The target is SH3 domain-binding glutamic acid-rich-like protein 2.

Target sequence: MVIRVFIASSSGFVAIKKKQQDVVRFLEANKIEFEEVDITMSEEQRQWMYKNVPPEKKPTQGNPLPPQIFNGDRYCGDYDSFFESKESNTVFSFLGLKPRLASKAEP

Starting minibinder: NSPSEETRREMRDDGREVIRRYLESKEFDPNDTFEQVLEKVLGKEEAKHRIEFLRIFGGDYAPEYMDEMEREYRAELRRYLQ

Computed backbone of the complex, before any changes:
């Protein structure tokens, strides 16, 4: 399954842009295969994202904000979950990927 | 705890930065609304993107955000003019 990162290419907010970039740059740096899904350009993909974020993860007001991360159809999380997974050294588990050589330390 | 609350705070900080830039400019007009401030600071295209993004993702949060930013802009404008 391929990691999919749902992003808004024209959000007008620096905070959103930076969070999207942080996810993408991490995946690139770790050579993790992924696709960017631009939900500004596709109503269909945007509605799919809204439907497939679990109800308990949806905001009380408005719709889920990008970035949203999936592995195939499996919801991984939003930026805050991604950031927490990096802090706890569980990011590969968060993405549904096998850990790299069972060690959290890398050269 | 709510991840959306941190993101909302960051979006408000973005709005406050726009207000700061506007009031530091030589071209501010006391009659401008916050939407007009967005256009003048960001340009029409980028302001349109922000407004569209809020409409798409904000739902009922979008009017709350715009009302809050308008109130903050008016408060800062009053301080600046004193």
């Amino acid at each position: 399954m391929v990691i999919r990162v749902f992003i808004a290419s024209s959000s007008g907010f620096v905070a959103i842009k930076k969070k999207q970039q942080d996810v993408v740059r991490f995946l690139e740096a770790n050579k993790i295969e992924f696709e960017e899904v631009d939900i500004t350009m596709s109503e269909e993909q945007r509605q799919w994202m809204y439907k497939n974020v679990p109800p308990e993860k949806k905001p009380t007001q408005g719709n889920p904000l990008p970035p949203q991360i999936f592995n195939g159809d499996r919801y991984c999380g939003d930026y805050d979950s991604f950031f927490e997974s990096k802090e706890s050294n569980t990011v590969f588990s968060f993405l549904g990927l096998k850990p790299r050589l069972a060690s959290k330390a890398e050269p | 705890n709510s991840p959306s609350e941190e993101t909302r705070r960051e979006m408000r900080d973005d709005g406050r930065e726009v207000i700061r830039r506007y009031l530091e400019s030589k071209e501010f007009d006391p009659n401008d609304t916050f939407e007009q401030v967005l256009e003048k600071v960001l340009g029409k295209e980028e302001a349109k993107h922000r407004i569209e993004f809020l409409r798409i993702f904000g739902g009922d949060y979008a009017p709350e955000y715009m009302d809050e930013m308008e109130r903050e802009y008016r408060a800062e404008l009053r301080r600046y003019l004193q």

All structures and binding outcomes here are computed from modelled complexes, not measured.

Does p.Glu10Gln, in the binder's first helix, undermine what the starting design does well?

Result: Yes, predicted binding weakens. Glu10 rests against target Ala15 and forms a salt bridge with target Lys19. Glutamine has a similar shape but no charge, so the missing bridge is the likely cost, although the mutant cannot be placed reliably. The starting design remains the incumbent, the best so far.

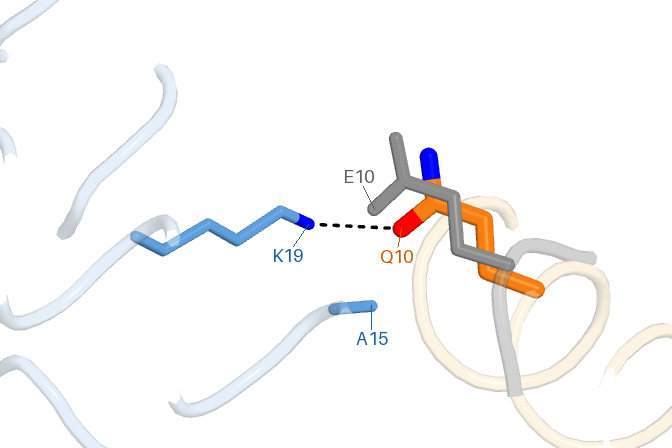
The p.Glu10Gln edit beside target Ala15 and Lys19, with the old side chain gray, the new one orange and target residues blue. Here and below, any dashes link polar atoms that lie close in one sampled model; the discussion ignores those that don't recur across predictions.

Does the mutant with p.Glu46Gln and p.Phe53Arg, both in helix 3, bind more tightly or more loosely than the incumbent?

Result: Far more loosely, by prediction. Binder Glu46 only grazes target Gly12, but Phe53 nestles among the target's Ala8, Ser11, Phe13, Ile16, Leu65 and Pro66. A charge probably suits that largely nonpolar pocket badly, though with paired edits and no dependable structure, the blame cannot be assigned.

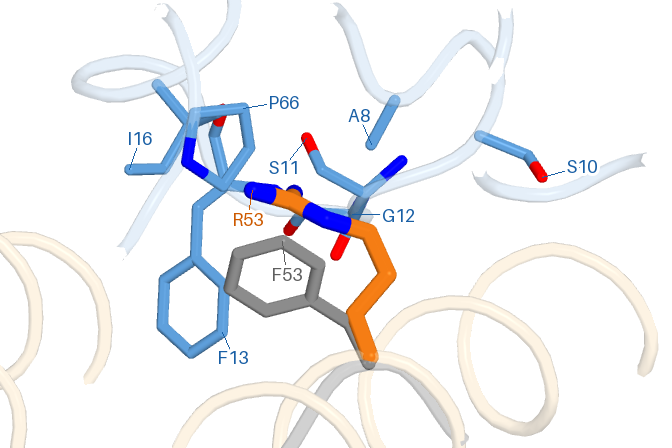
The p.Phe53Arg edit, overlaid on the earlier design's pose, near target Phe13, Ile16 and Pro66.

If the p.Asp14His mutant were built, would it beat the incumbent?

Result: Probably not; it is predicted to fall far short. Asp14, in binder helix 1, only brushes target Phe13 and Val14, and the histidine's placement is uncertain. Such light contact does not explain so large a loss.

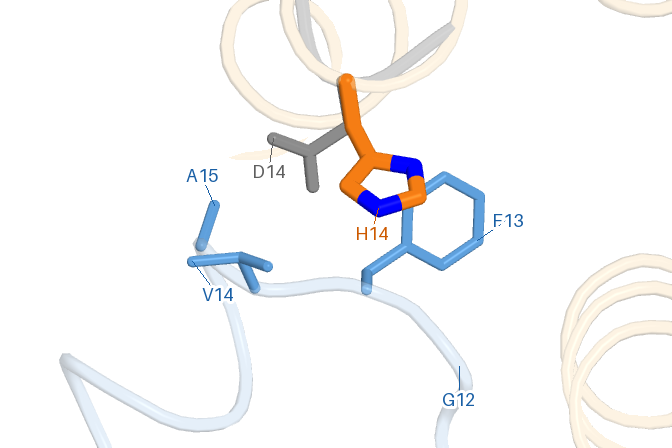
The p.Asp14His edit, overlaid on the earlier design's pose, near target Phe13, Val14 and Ala15.

Does p.Asp14Leu, at the same position, undermine the incumbent?

Result: Yes, severely, in the prediction. Leucine might seem a natural neighbor for the target's greasy Phe13 and Val14, yet no convincing complex emerges. Since histidine also fares badly, the aspartate's negative charge or small size may matter.

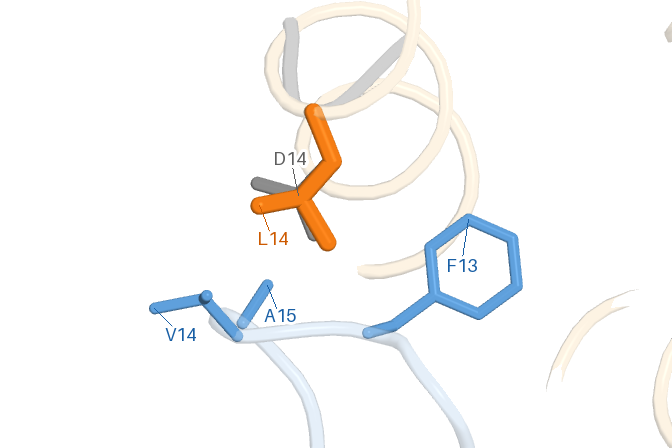
The p.Asp14Leu edit, overlaid on the earlier design's pose, near target Phe13, Val14 and Ala15.

Does p.Phe53Tyr make binding tighter or looser?

Result: Looser, as modelled. The new ring still meets target Ala8, Ser11, Phe13 and Ile16, but loses Leu65 and Pro66. Elsewhere, binder Pro3 leaves target Asp80, while binder Thr7 and Arg8 lose hydrogen bonds to target Lys19 and the Gln61 backbone, respectively. The pocket seems unable to take an extra hydroxyl without shifting the binder.

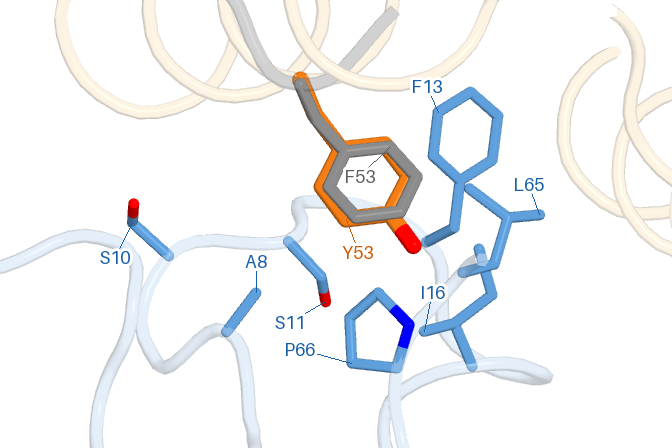
The p.Phe53Tyr edit among target Ala8, Phe13, Ile16, Leu65 and Pro66.

Would a binder carrying p.Glu46Asp outdo the incumbent?

Result: Probably not; its predicted binding is weaker. Aspartate keeps the charge but is a carbon shorter, so reach may matter here. That is tentative, because Glu46 merely skims target Gly12 and the mutant's position is unresolved.

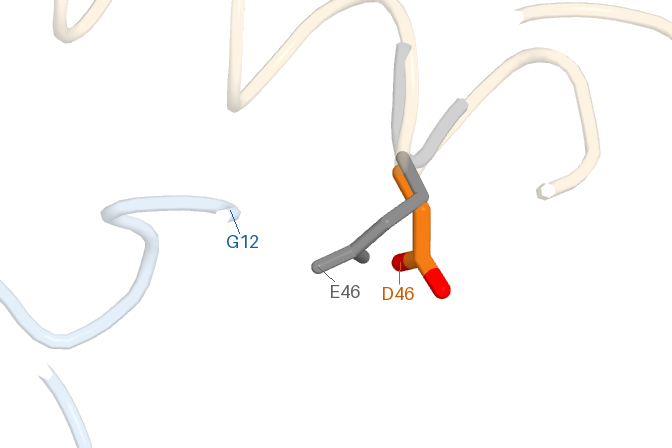
The p.Glu46Asp edit beside target Gly12.

Does p.Arg50Met, in helix 3, undercut what the incumbent does well?

Result: No, it builds on it, with a large predicted gain. Arg50 lies against target Gly12 and Phe13 and hydrogen-bonds to the Gly12 backbone. Methionine gives up that bond but keeps the packing, which suggests that a flexible, uncharged chain suits this patch better.

In binder helix 1, Thr7 now presses against target Lys19 and Asp14 against target Val14, while Glu10 leaves target Ala15. This mutant becomes the incumbent.

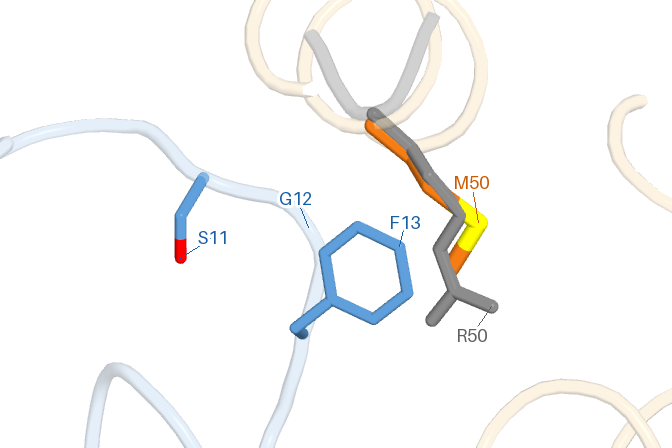
The p.Arg50Met edit beside target Ser11, Gly12 and Phe13.

With p.Thr7Ala in helix 1, does the binder hold on more tightly or more loosely?

Result: Much more loosely, the prediction says. Thr7 fits against target Lys19 and Leu65, whereas alanine scarcely reaches Leu65. Binder Glu10 regains target Ala15, but that apparently cannot make up for trimming the threonine.

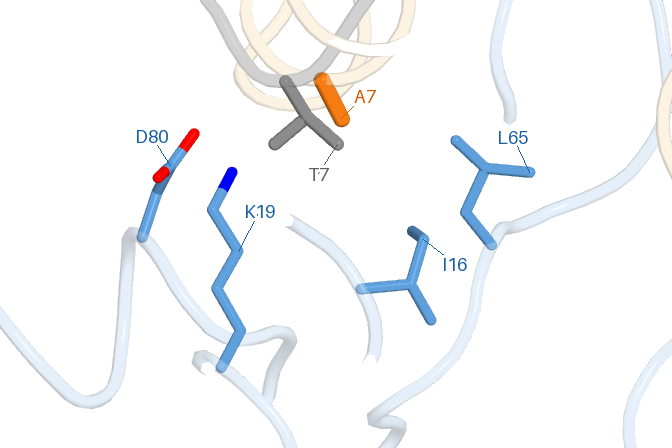
The p.Thr7Ala edit near target Ile16, Lys19, Leu65 and Asp80.

Assuming p.Met50Asp were made, would it beat the incumbent?

Result: Probably not; it is expected to trail by a wide margin. Met50 covers target Gly12 and Phe13, and the mutant finds no reliable fit. A short, charged side chain is plausibly a poor partner for an aromatic ring, and costly to strip of water.

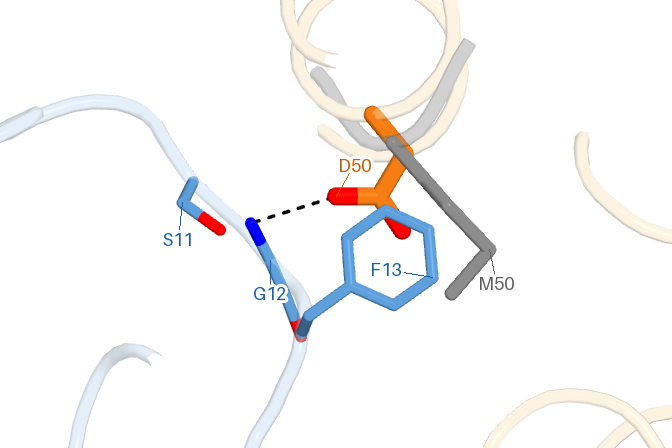
The p.Met50Asp edit beside target Ser11, Gly12 and Phe13.

Do p.Phe53Tyr and p.Leu54Gln together undermine the incumbent?

Result: Yes, predicted binding drops sharply. Both original helix 3 residues touch target Phe13, and both replacements add polarity, leaving the bound arrangement uncertain. Tyrosine alone sets the starting design back; glutamine may add to the damage, but it is not tested separately.

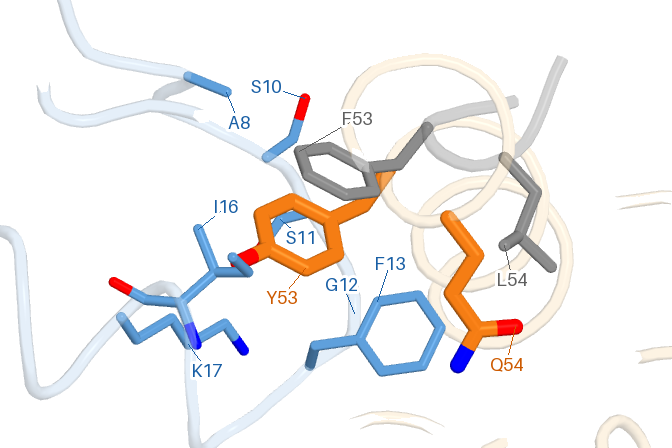
The p.Phe53Tyr and p.Leu54Gln edits, overlaid on the earlier design's pose, near target Ala8, Phe13 and Ile16.

Is binding tighter or looser with p.Met50Val and p.Phe53Leu?

Result: Far looser, as computed. Both edits stay hydrophobic, but valine lacks methionine's reach toward target Gly12 and Phe13, and leucine lacks the flat ring that fills the neighboring pocket. No trustworthy structure separates their effects, but greasiness alone appears insufficient.

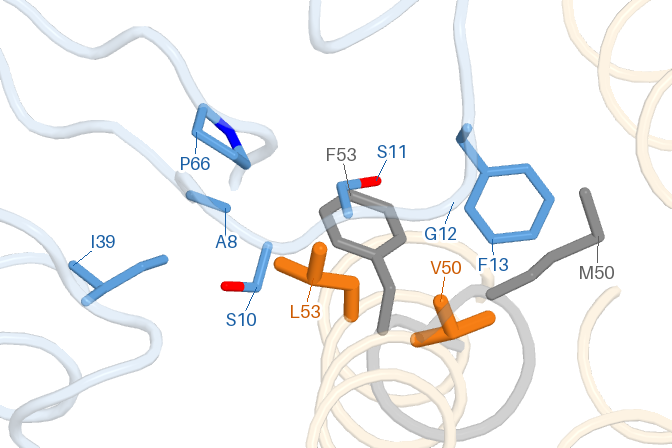
The p.Met50Val and p.Phe53Leu edits near target Ala8, Gly12, Phe13 and Pro66.

Would a mutant combining p.Val18Ile and p.His49Asn surpass the incumbent?

Result: Most likely, yes; predicted binding improves. Binder position 18, in helix 1, has no lasting target contact before or after. In helix 3, Asn49 sits against target Ser10 as histidine does, and binder Phe57 picks up contact with target Ala8. These contacts do not clearly explain the gain, and neither edit can claim it alone. Both pass into the new incumbent.

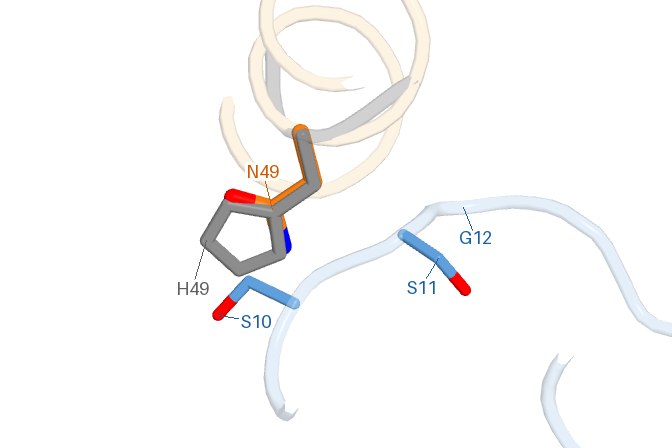
The p.His49Asn edit beside target Ser10, Ser11 and Gly12.

Do p.Asp14Ser and p.Tyr65Arg erode what the incumbent has?

Result: Yes, the predicted loss is large. In the incumbent, Asp14 touches target Phe13 and Val14 and hydrogen-bonds to the backbone of Val14 and Ala15. Tyr65, in binder helix 4, also leans on target Phe13. Serine may be too short for those bonds, and arginine may suit the ring poorly, but the mutant's placement is too uncertain to tell.

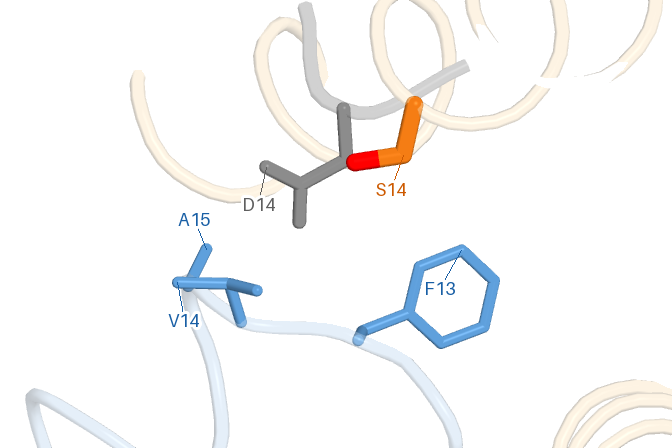
The p.Asp14Ser edit beside target Phe13, Val14 and Ala15.

Does p.Phe53Ile tighten or loosen the binder's grip?

Result: It greatly loosens the predicted grip. Of the whole target pocket that phenylalanine occupies, isoleucine touches only Ser11, suggesting that a branched chain cannot replace the ring. Other contacts shuffle: binder Phe57 trades target Ala8 for Pro64, binder Pro3 replaces Thr7 against target Leu65, and binder Arg8 loses its bond to the target's Gln61 backbone.

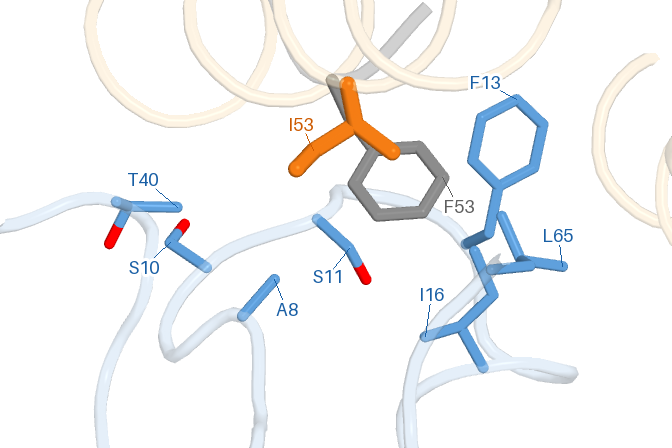
The p.Phe53Ile edit near target Ala8, Ser11, Phe13, Ile16 and Leu65.

If built with p.Met50Arg and p.Phe57Tyr, would the binder beat the incumbent?

Result: Probably not; it is computed to bind far more weakly. Arg50 still meets target Gly12 and Phe13. Tyr57, in helix 3, keeps target Ile39, Leu65 and Pro66, but loses Ala8, Tyr50 and the backbone hydrogen bond with Asn63. Binder Gly58 also loses its backbone bond with target Gly62. Because the arginine reverses an earlier large gain, the tyrosine's own share is unknown.

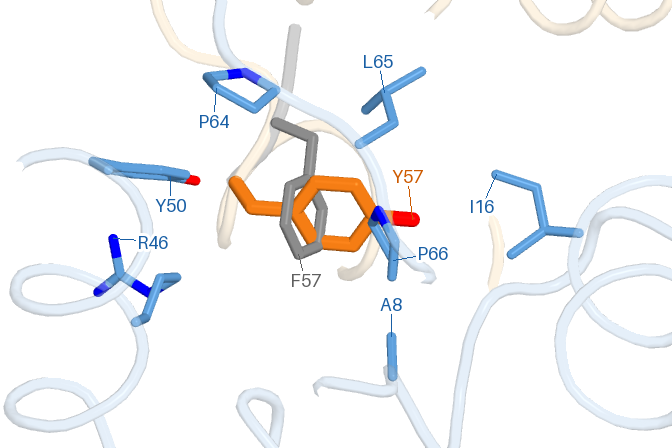
The p.Phe57Tyr edit near target Ala8, Tyr50, Leu65 and Pro66.

Does pairing p.Thr7Ala with p.Asp14Glu undermine the incumbent?

Result: Yes, modelled binding declines. Ala7 makes only glancing contact with target Lys19 and Leu65, while Glu14 preserves aspartate's packing and its bonds to the target's Val14 and Ala15 backbone. The alanine is the likelier culprit, given its earlier showing alone. The loss is milder this time, but the incumbent differs, so glutamate cannot be credited with a rescue.

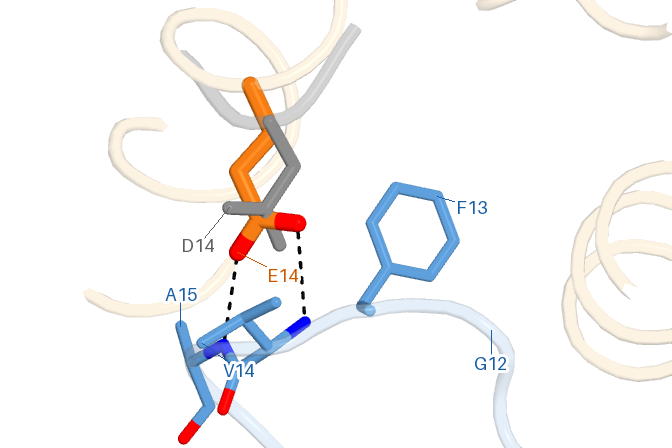
The p.Asp14Glu edit beside target Phe13, Val14 and Ala15.

On its own, does p.Glu46Gln give tighter or looser binding?

Result: Looser, according to the prediction. In this incumbent, Glu46 lies against target Gly12 and forms a salt bridge with target Lys17. Glutamine loses the bridge and hardly reaches Gly12. Together with the earlier aspartate mutant, this suggests that both charge and length count.

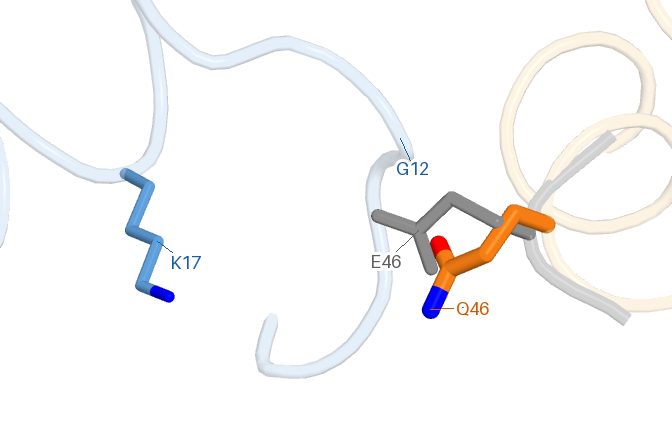
The p.Glu46Gln edit near target Gly12 and Lys17.

Would p.Ile56Glu, in helix 3, come out ahead of the incumbent?

Result: Most likely, yes; it is predicted to bind better. Ile56 rests against target Arg46 and uses its backbone to hydrogen-bond with target Tyr50 and Asn63. Glutamate forms a salt bridge with Arg46 and side-chain hydrogen bonds to Tyr50 and Asn63, so an acid seems the better match for this polar patch.

Binder Phe57 gains contact with target Asn63 and Pro64, and binder Asp60 with target Gln61. The gains apparently outweigh the lost links from binder Thr7, Arg8 and Phe57 to target Leu65, the Gln61 backbone and Ala8, respectively. The edit is kept.

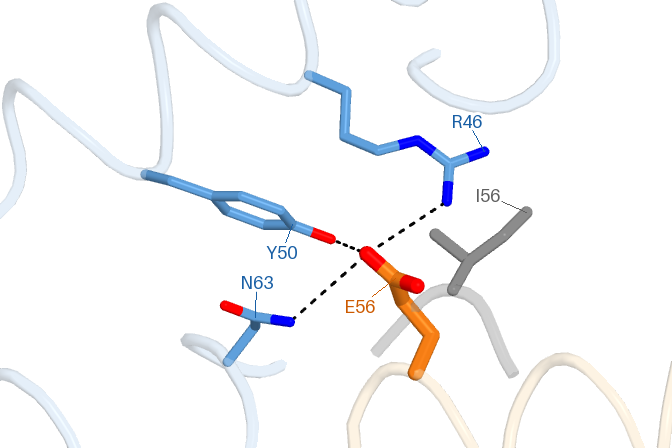
The p.Ile56Glu edit beside target Arg46, Tyr50 and Asn63.

The best design overall carries p.Val18Ile, p.His49Asn, p.Arg50Met and p.Ile56Glu. Its interface is modelled with confidence, and it is predicted to bind far better than the start.

Final sequence: NSPSEETRREMRDDGREIIRRYLESKEFDPNDTFEQVLEKVLGKEEAKNMIEFLREFGGDYAPEYMDEMEREYRAELRRYLQ

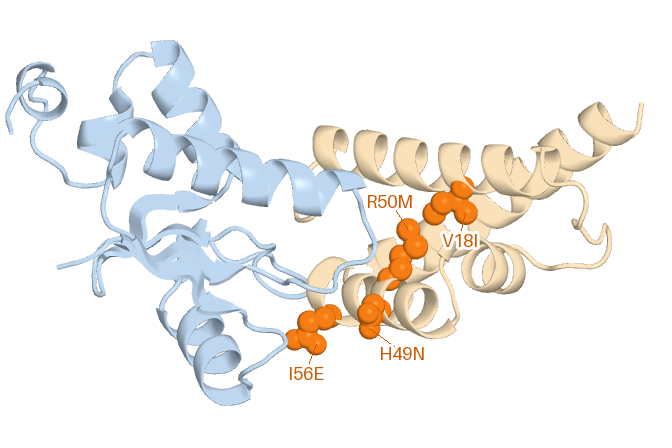
The final complex, with the target pale blue, the binder pale orange and side chains that differ from the start as orange spheres.

Against this target, the predictions favor a closely fitted nonpolar center. Binder Phe53 fills the pocket lined by target Ala8, Phe13, Ile16, Leu65 and Pro66, with binder Phe57 alongside. Binder Met50 joins Met11, Leu54 and Tyr65 around target Phe13.

Around that center, they favor acids with specific partners: binder Glu10 for target Lys19, Glu56 for target Arg46, and Asp14 for the backbone of target Val14 and Ala15, at the start of a helix. Binder Glu46 is preferred too, although its bridge to target Lys17 does not appear in every model, and binder Thr7 is worth keeping against target Lys19.

The predictions argue against replacing the binder's Phe53, even with a close relative, putting a charge at position 50, shrinking Thr7, shortening Glu46, or removing the acid at position 10, 14 or 46.